Scientist: The site on this acyl carrier protein, from Hyphomicrobiales, mixes greasy helical surface with charged side chains and a short loop. How does a minibinder cover the grease without stranding polar groups away from water?

The target sequence, possibly one domain of the protein: MQLYDVVAGVLKIDPSDLCEQSNALNTPNWDSLRHIELMLAVETTFGANFSMAEMVSMQDLGDMRKLLEVKGVKFDDSEPIRLSA

The 94-residue starting binder: SEIEELLERLESVLDEIIKAIKDEEDTREPIEEFREVMDEFLEKFPDAEEFFRAFQFLLEKLKNSRNDPRNFKLAEPVLRFLFRELPGYVLANN

Predicted complex (target, then binder):
Amino acid sequence: MQLYDVVAGVLKIDPSDLCEQSNALNTPNWDSLRHIELMLAVETTFGANFSMAEMVSMQDLGDMRKLLEVKGVKFDDSEPIRLSA
Amino acid sequence: SEIEELLERLESVLDEIIKAIKDEEDTREPIEEFREVMDEFLEKFPDAEEFFRAFQFLLEKLKNSRNDPRNFKLAEPVLRFLFRELPGYVLANN
């Protein structure tokens, strides 16, 4: 399972445009509705459960990945993790 | 208008749900009422389905946060903000 593919699917953008610093301020289509849809899609895909505090305090995809790892999600080493756009 | 009446009913039931959660009361009846009004809304504006799916997700988070005041205080403003965007989303797509 690759995080960028899930997020890009919700936002209707190319996963190659995402990086660990991608957030609502710098990423196309990432508004309030899509943020909630992202949280739902990620919970469903990875079998995780986010609290409201986690959902509202999440600053970027890097924070999301770290939180998922804390919750026991293991990411495929083949995902091309990008530290900046 | 018909959309304004549906939005007023949805907001009223949303207020009842939030009040029931704040007062630690049973939310089953107002949540069922919300679903009934939502179903009526979706019959007329089916493009809003994604919006209501997000909305129901947040309601469940809000309900599950009732015993955690910090999470509850964060959830209500998010839910109300999303609700206030619904009319614009519906009008833009219809």

Colleague: It begins with its third and fourth helices against that surface. Every structure and outcome we discuss comes from computation rather than experiment.

Scientist: What happens with Ala75→Ser and Val78→Ala in the binder's fourth helix?

Colleague: That design is predicted to bind far worse than the start. Both original residues rest against the target's Met52, and the variant has no reliable docked arrangement. Added polarity and lost bulk may each spoil the methionine's nonpolar seat. The start remains the running best.

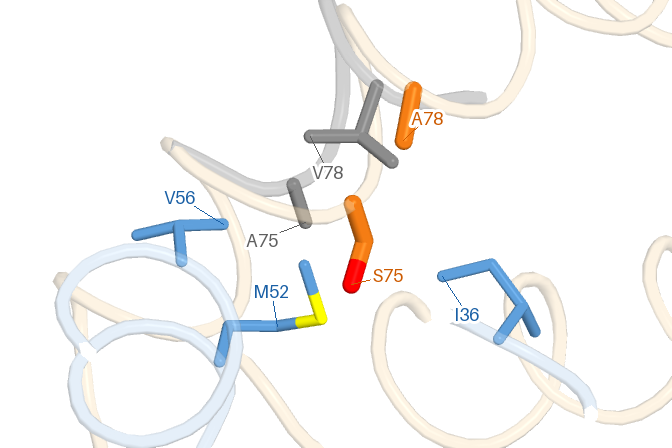
Ala75→Ser and Val78→Ala overlaid on the earlier pose near target Ile36, Met52 and Val56, with old side chains gray, new ones orange and target residues blue. Dashes in these pictures mark polar contacts in a single prediction; a bond that most other predictions lack is treated as absent in the text.

Scientist: And Ser65→Asn with Ala75→Ile?

Colleague: A much weaker binder is expected. Ser65, in the third helix, only grazes target Met52, while Ala75 lies against it. No convincing complex emerges. Isoleucine may crowd the methionine, though Asn65 could also be responsible.

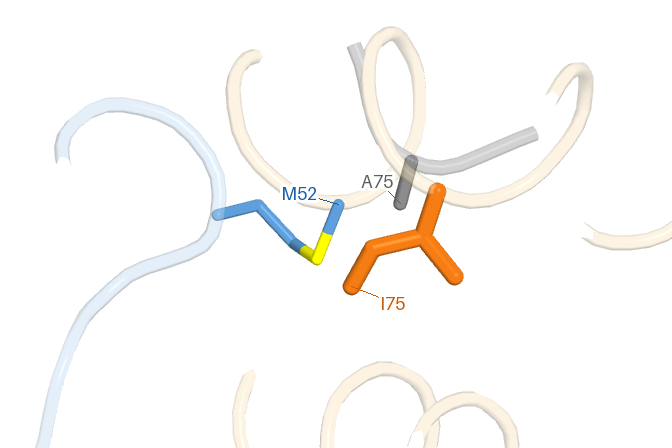
Ala75→Ile overlaid on the earlier pose beside target Met52.

Scientist: How about Lys61→Phe and Phe81→His?

Colleague: The prediction is for far worse binding. Lys61, in the third helix, forms a salt bridge with target Glu43, hydrogen-bonds to Asn49 and the Phe50 backbone in the loop, and leans on Met52 and Met55. Phenylalanine cannot supply those polar bonds. Phe81's contact with target Ser32 is at stake too, and the docking becomes uncertain.

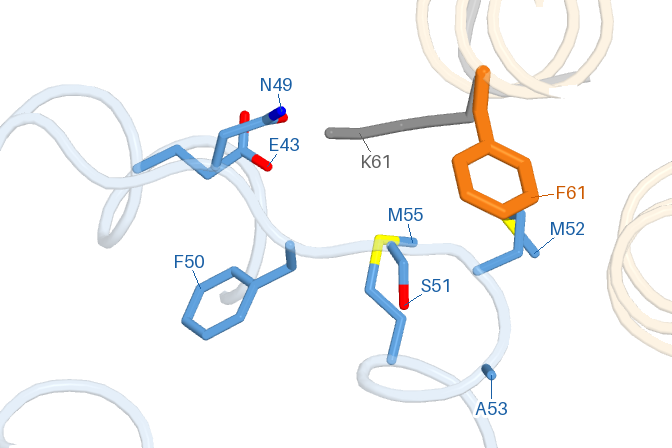
Lys61→Phe overlaid on the earlier pose near target Glu43, Asn49, Phe50, Met52 and Met55.

Scientist: Suppose Ala75→Ser comes with Phe81→Met.

Colleague: It is expected to be a far weaker binder. A hydroxyl arrives where alanine meets target Met52, and a flexible chain replaces the ring against Ser32. The binder finds no dependable placement. Ala75→Ser is suspect again, but never appears alone.

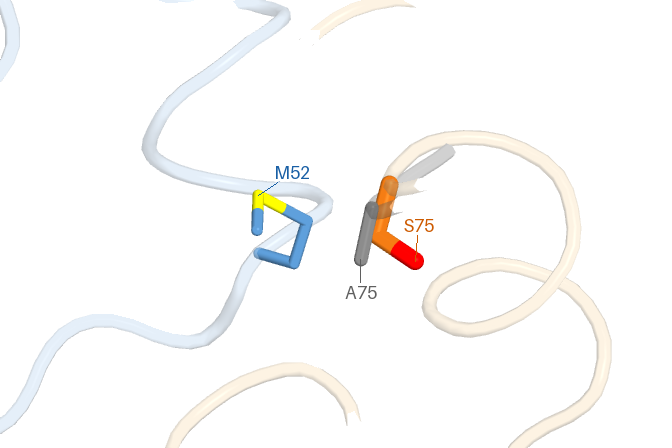
Ala75→Ser beside target Met52.

Scientist: What about Ala54→Gly and Leu58→Gln, in the third helix?

Colleague: They are predicted to make binding much worse. Both original residues cover target Ile36, and Leu58 also reaches Met52. Glycine removes a methyl and tends to loosen helices, while glutamine brings an amide to a greasy patch. Either could explain why no credible pose remains.

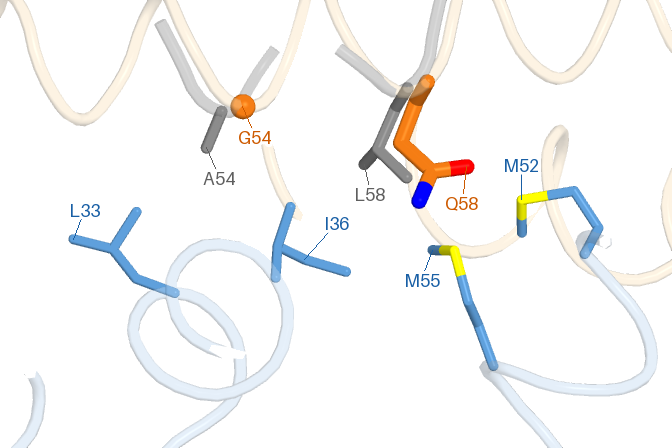
Ala54→Gly and Leu58→Gln overlaid on the earlier pose near target Leu33, Ile36, Met52 and Met55.

Scientist: And Lys61→Leu by itself?

Colleague: Far worse binding is predicted, with no settled pose. Leucine could still offer carbon to the target's methionines, but nothing to Glu43 or the loop. Since this mutation stands alone, I infer that lysine's charged tip matters.

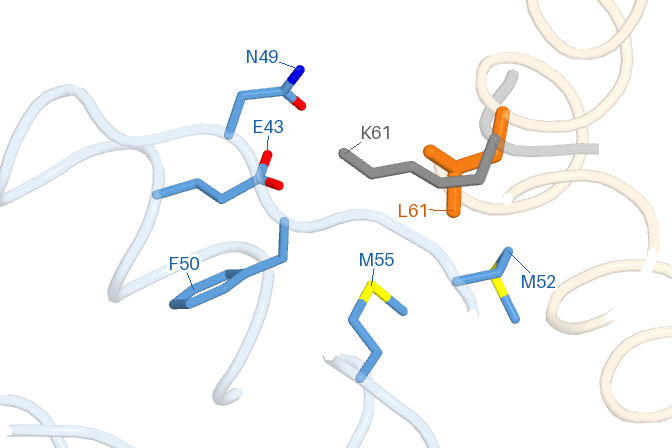
Lys61→Leu overlaid on the earlier pose near target Glu43, Asn49, Phe50, Met52 and Met55.

Scientist: What does Glu50→Asp do in the third helix?

Colleague: This design is expected to be a stronger binder, and becomes the running best. Like glutamate, aspartate pairs with target Arg34 and sits near the like-charged Glu37, but it also packs against Glu37. Meanwhile the binder's Arg53 gains a salt bridge to Glu37. Perhaps the shorter acid lets those charges arrange themselves more comfortably.

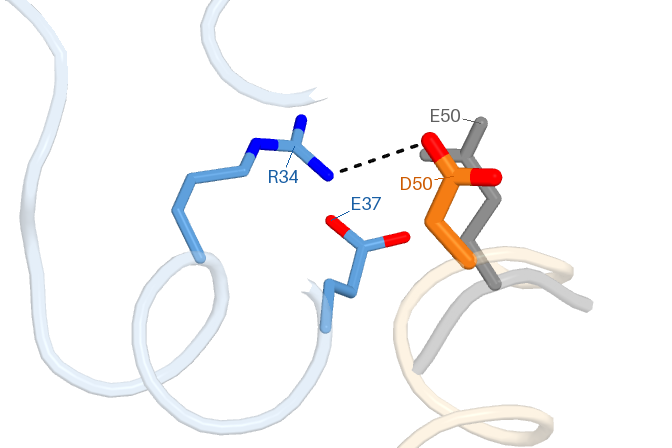
Glu50→Asp beside target Arg34 and Glu37.

Scientist: With Asp50 in place, what about Gln56→Arg and Gly88→Pro?

Colleague: The pair is predicted to bind far worse than the running best. Neither original residue touches the target consistently, so contacts don't explain the loss of a trustworthy pose. Proline may disrupt the fourth helix, where position 88 sits.

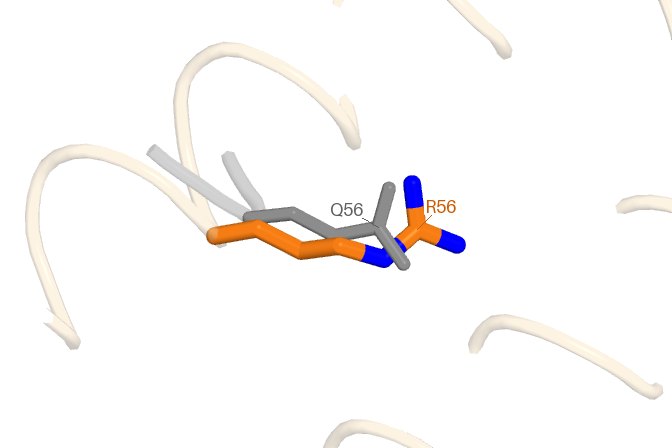
Gln56→Arg, with no target residue close enough to be drawn.

Scientist: And Leu82→Met with Glu85→Ser, both in the fourth helix?

Colleague: That should be a much weaker binder, by the predictions. Methionine keeps leucine's contact with target Leu33, while serine gives up glutamate's faint touch on Ser32. Elsewhere, binder Asp50 stops packing against target Glu37, and binder Leu74 leaves target Val56. The fit may shift, but neither mutation can be singled out.

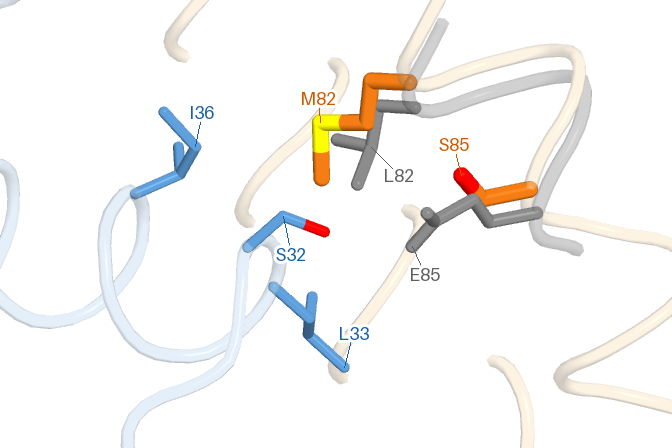
Leu82→Met and Glu85→Ser near target Ser32, Leu33 and Ile36.

Scientist: How does Glu85→Asp fare alone?

Colleague: It is predicted to bind far worse. Both acids merely brush target Ser32, so the local contact explains little. Farther off, binder Lys61 gains contact with target Met55, but Asn71 loses its hydrogen bond to target Met52's backbone, and Leu74 and Val78 come off that methionine. Aspartate suits helices less well, and may unsettle this one.

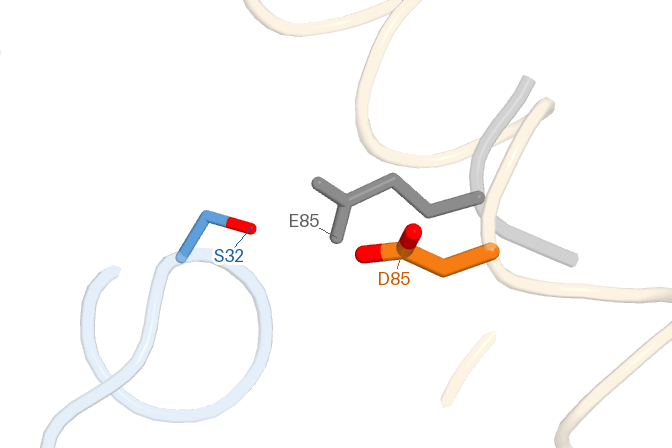
Glu85→Asp beside target Ser32.

Scientist: What if Asp50→Glu is combined with Tyr89→Trp?

Colleague: We expect a far weaker binder, with no well-defined complex. The first mutation undoes the earlier gain beside target Arg34 and Glu37. The second enlarges a fourth-helix ring lying on target Leu33. The start docks with Glu50, so tryptophan plausibly contributes.

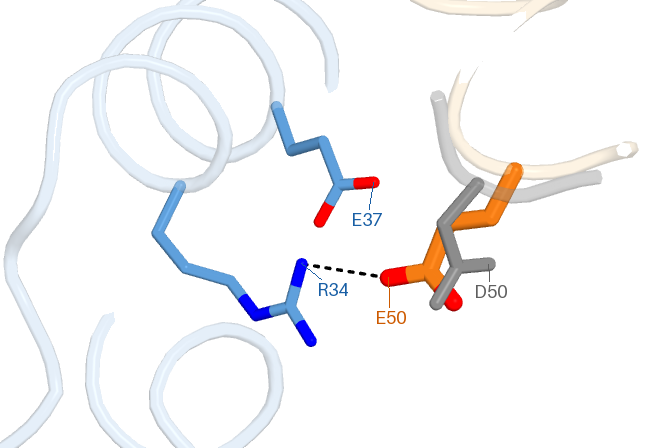
Asp50→Glu beside target Arg34 and Glu37.

Scientist: And Phe81→Val with Glu85→His?

Colleague: Binding is predicted to be much worse. In the running best, both original residues just skim target Ser32, and neither replacement holds a steady contact. Such small losses hardly account for so large a drop.

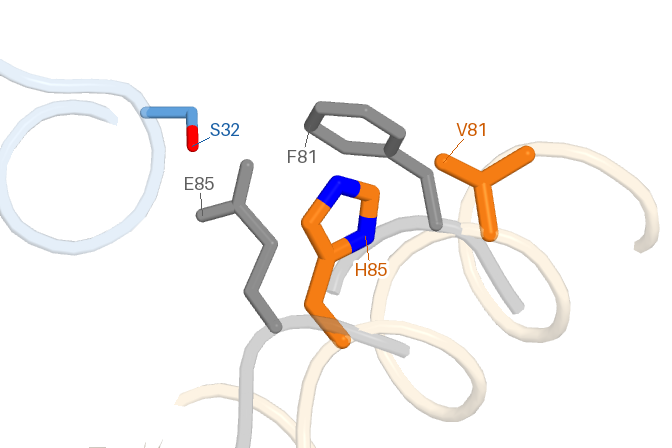
Phe81→Val and Glu85→His near target Ser32.

Scientist: What comes of Arg53→Lys and Glu85→Phe?

Colleague: This too is expected to be a far weaker binder, and its placement is unresolved. Arg53 bridges to target Glu37 and lies on Leu40. Lysine keeps the charge but lacks arginine's broad, flat tip. Phenylalanine swaps an acid for a greasy ring near target Ser32, so either change could matter.

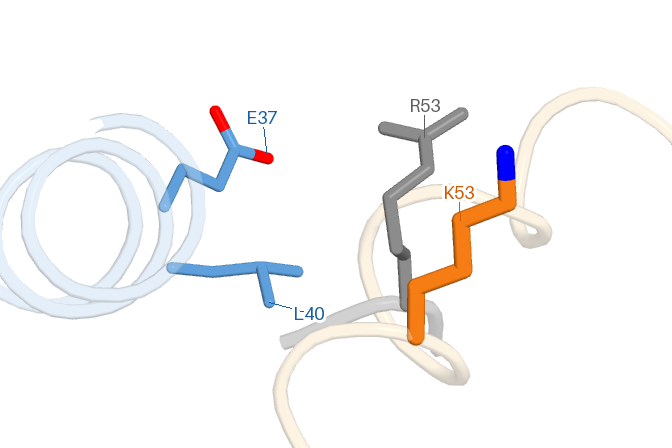
Arg53→Lys beside target Glu37 and Leu40.

Scientist: How about just Leu74→Met?

Colleague: The design is predicted to bind far worse. Leu74, in the fourth helix, nestles against target Met52, Ala53 and Val56, whereas methionine yields no reliable pose. Both are hydrophobic, which suggests that leucine's compact, branched shape counts.

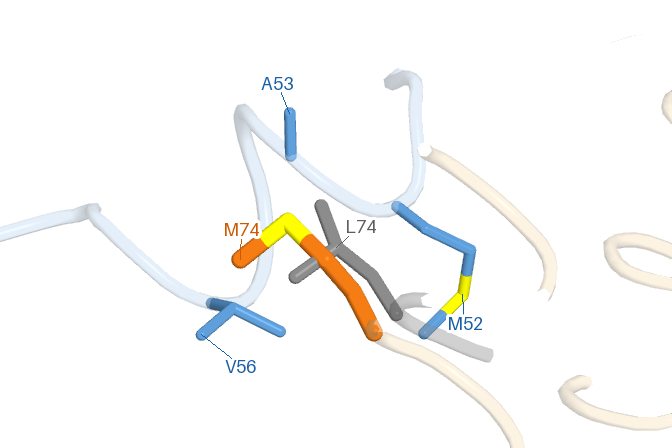
Leu74→Met near target Met52, Ala53 and Val56.

Scientist: And Lys61→Ser with Val78→Leu?

Colleague: A much weaker binder is the expectation, again without convincing docking. Serine is polar but uncharged, and probably too short to link target Glu43 and the loop as lysine does. Leucine may also overfill valine's place against target Met52.

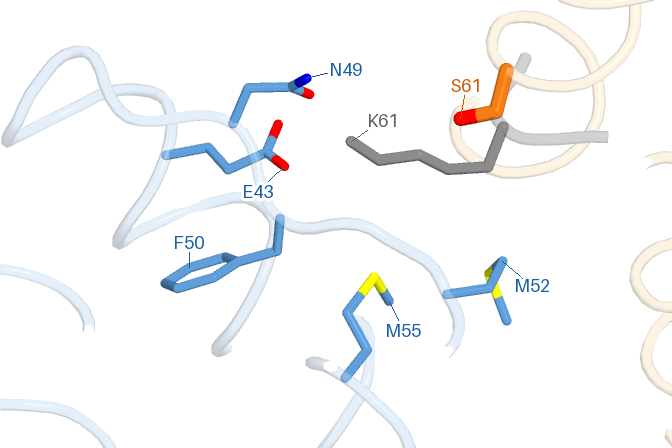
Lys61→Ser overlaid on the earlier pose near target Glu43, Asn49, Phe50, Met52 and Met55.

Scientist: What about Phe57→Ser and Asn64→Glu, in the third helix?

Colleague: Together they are predicted to bind far worse, leaving the pose undetermined. Phe57 spreads across target Ile36, Met39, Leu40, Glu43 and Met55, while Asn64 has no lasting contact. Serine cannot fill the ring's space, making it the likelier cause.

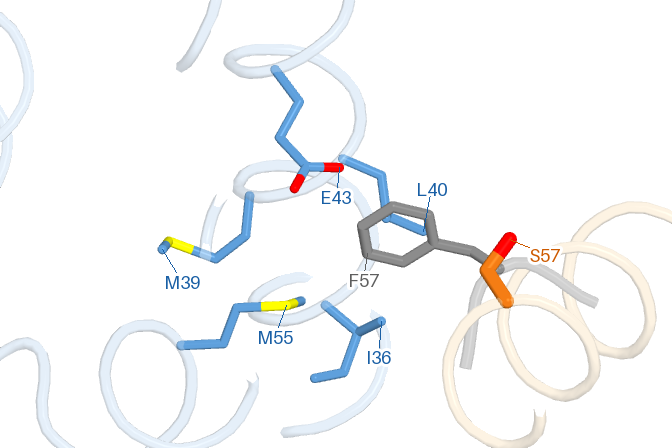
Phe57→Ser among target Ile36, Met39, Leu40, Glu43 and Met55.

Scientist: And Phe51→Trp with Asn64→Glu?

Colleague: This one is expected to be a stronger binder, and both mutations join Asp50 in the running best. Tryptophan, in the third helix, keeps phenylalanine's contact with target Leu33, and Glu64 now brushes target Asn49, although binder Leu74 loses Val56. The larger ring may cover Leu33 more fully, but the credit cannot be divided. Glu64 is evidently tolerated here, which points further to Ser57 in the previous design.

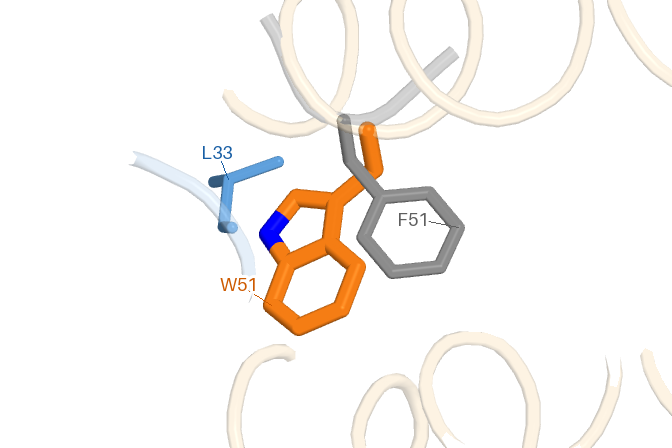
Phe51→Trp beside target Leu33.

Scientist: From there, what does Phe57→His do?

Colleague: It is predicted to bind far worse. Histidine keeps target Leu40 and hydrogen-bonds to Glu43, but loses phenylalanine's packing on Ile36, Met39 and Met55. Binder Arg53 also leaves Leu40. The new bond apparently cannot repay the lost hydrophobic cover.

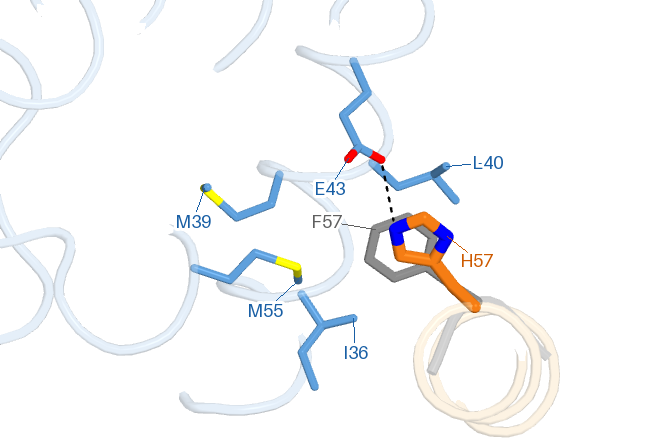
Phe57→His among target Ile36, Met39, Leu40, Glu43 and Met55.

Scientist: And Phe57→Tyr with Leu82→Phe?

Colleague: The combination is predicted to bind better, and becomes the running best. Tyrosine retains all of phenylalanine's packing and adds a hydrogen bond to target Glu43. Phe82 keeps target Leu33 and trades Ser32 for the greasier Ile36. Either could supply the gain, which comes even though binder Asp50 loses its salt bridge to Arg34 and Arg53 slips off Leu40.

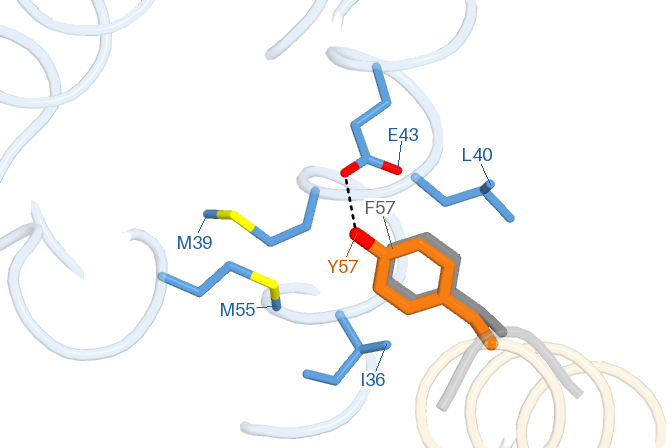
Phe57→Tyr among target Ile36, Met39, Leu40, Glu43 and Met55.

Scientist: Which design comes out best overall?

Colleague: That one, carrying Glu50→Asp, Phe51→Trp, Phe57→Tyr, Asn64→Glu and Leu82→Phe. It is expected to be a far stronger binder than the start, and its modelled interface is confident.

Its sequence: SEIEELLERLESVLDEIIKAIKDEEDTREPIEEFREVMDEFLEKFPDAEDWFRAFQYLLEKLKESRNDPRNFKLAEPVLRFFFRELPGYVLANN

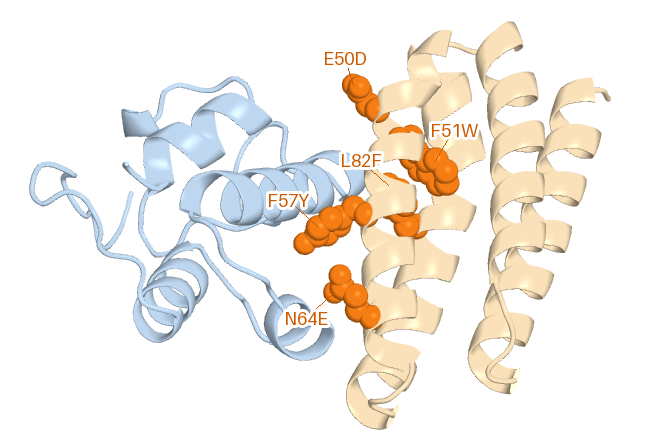
The whole final complex, with the target pale blue, the binder pale orange and side chains that differ from the start as orange spheres.

Scientist: So what does this target want from a binder?

Colleague: The predictions favor a large aromatic ring at binder position 57, covering target Ile36, Met39, Leu40 and Met55, with tyrosine also able to bond to Glu43. They favor lysine at 61, tying Glu43 to the loop at Asn49 and Phe50.

Around target Met52 and Ala53, they favor closely fitted nonpolar residues, the binder's Leu74, Ala75 and Val78, with Asn71 bonding to the target backbone. Binder Ala54, Leu58, Phe82 and Tyr89 cover the Leu33 and Ile36 patch. At the charged edge, aspartate is preferred to glutamate at 50, although its salt bridge does not persist. Trp51 and Glu64 are supported only as a pair.

The predictions argue against a small or strongly polar side chain at 57, removing Lys61's charge, and reshaping or adding polarity to the residues around target Met52. Even a conservative swap at a marginal contact, such as binder Glu85, can cost much of the predicted binding.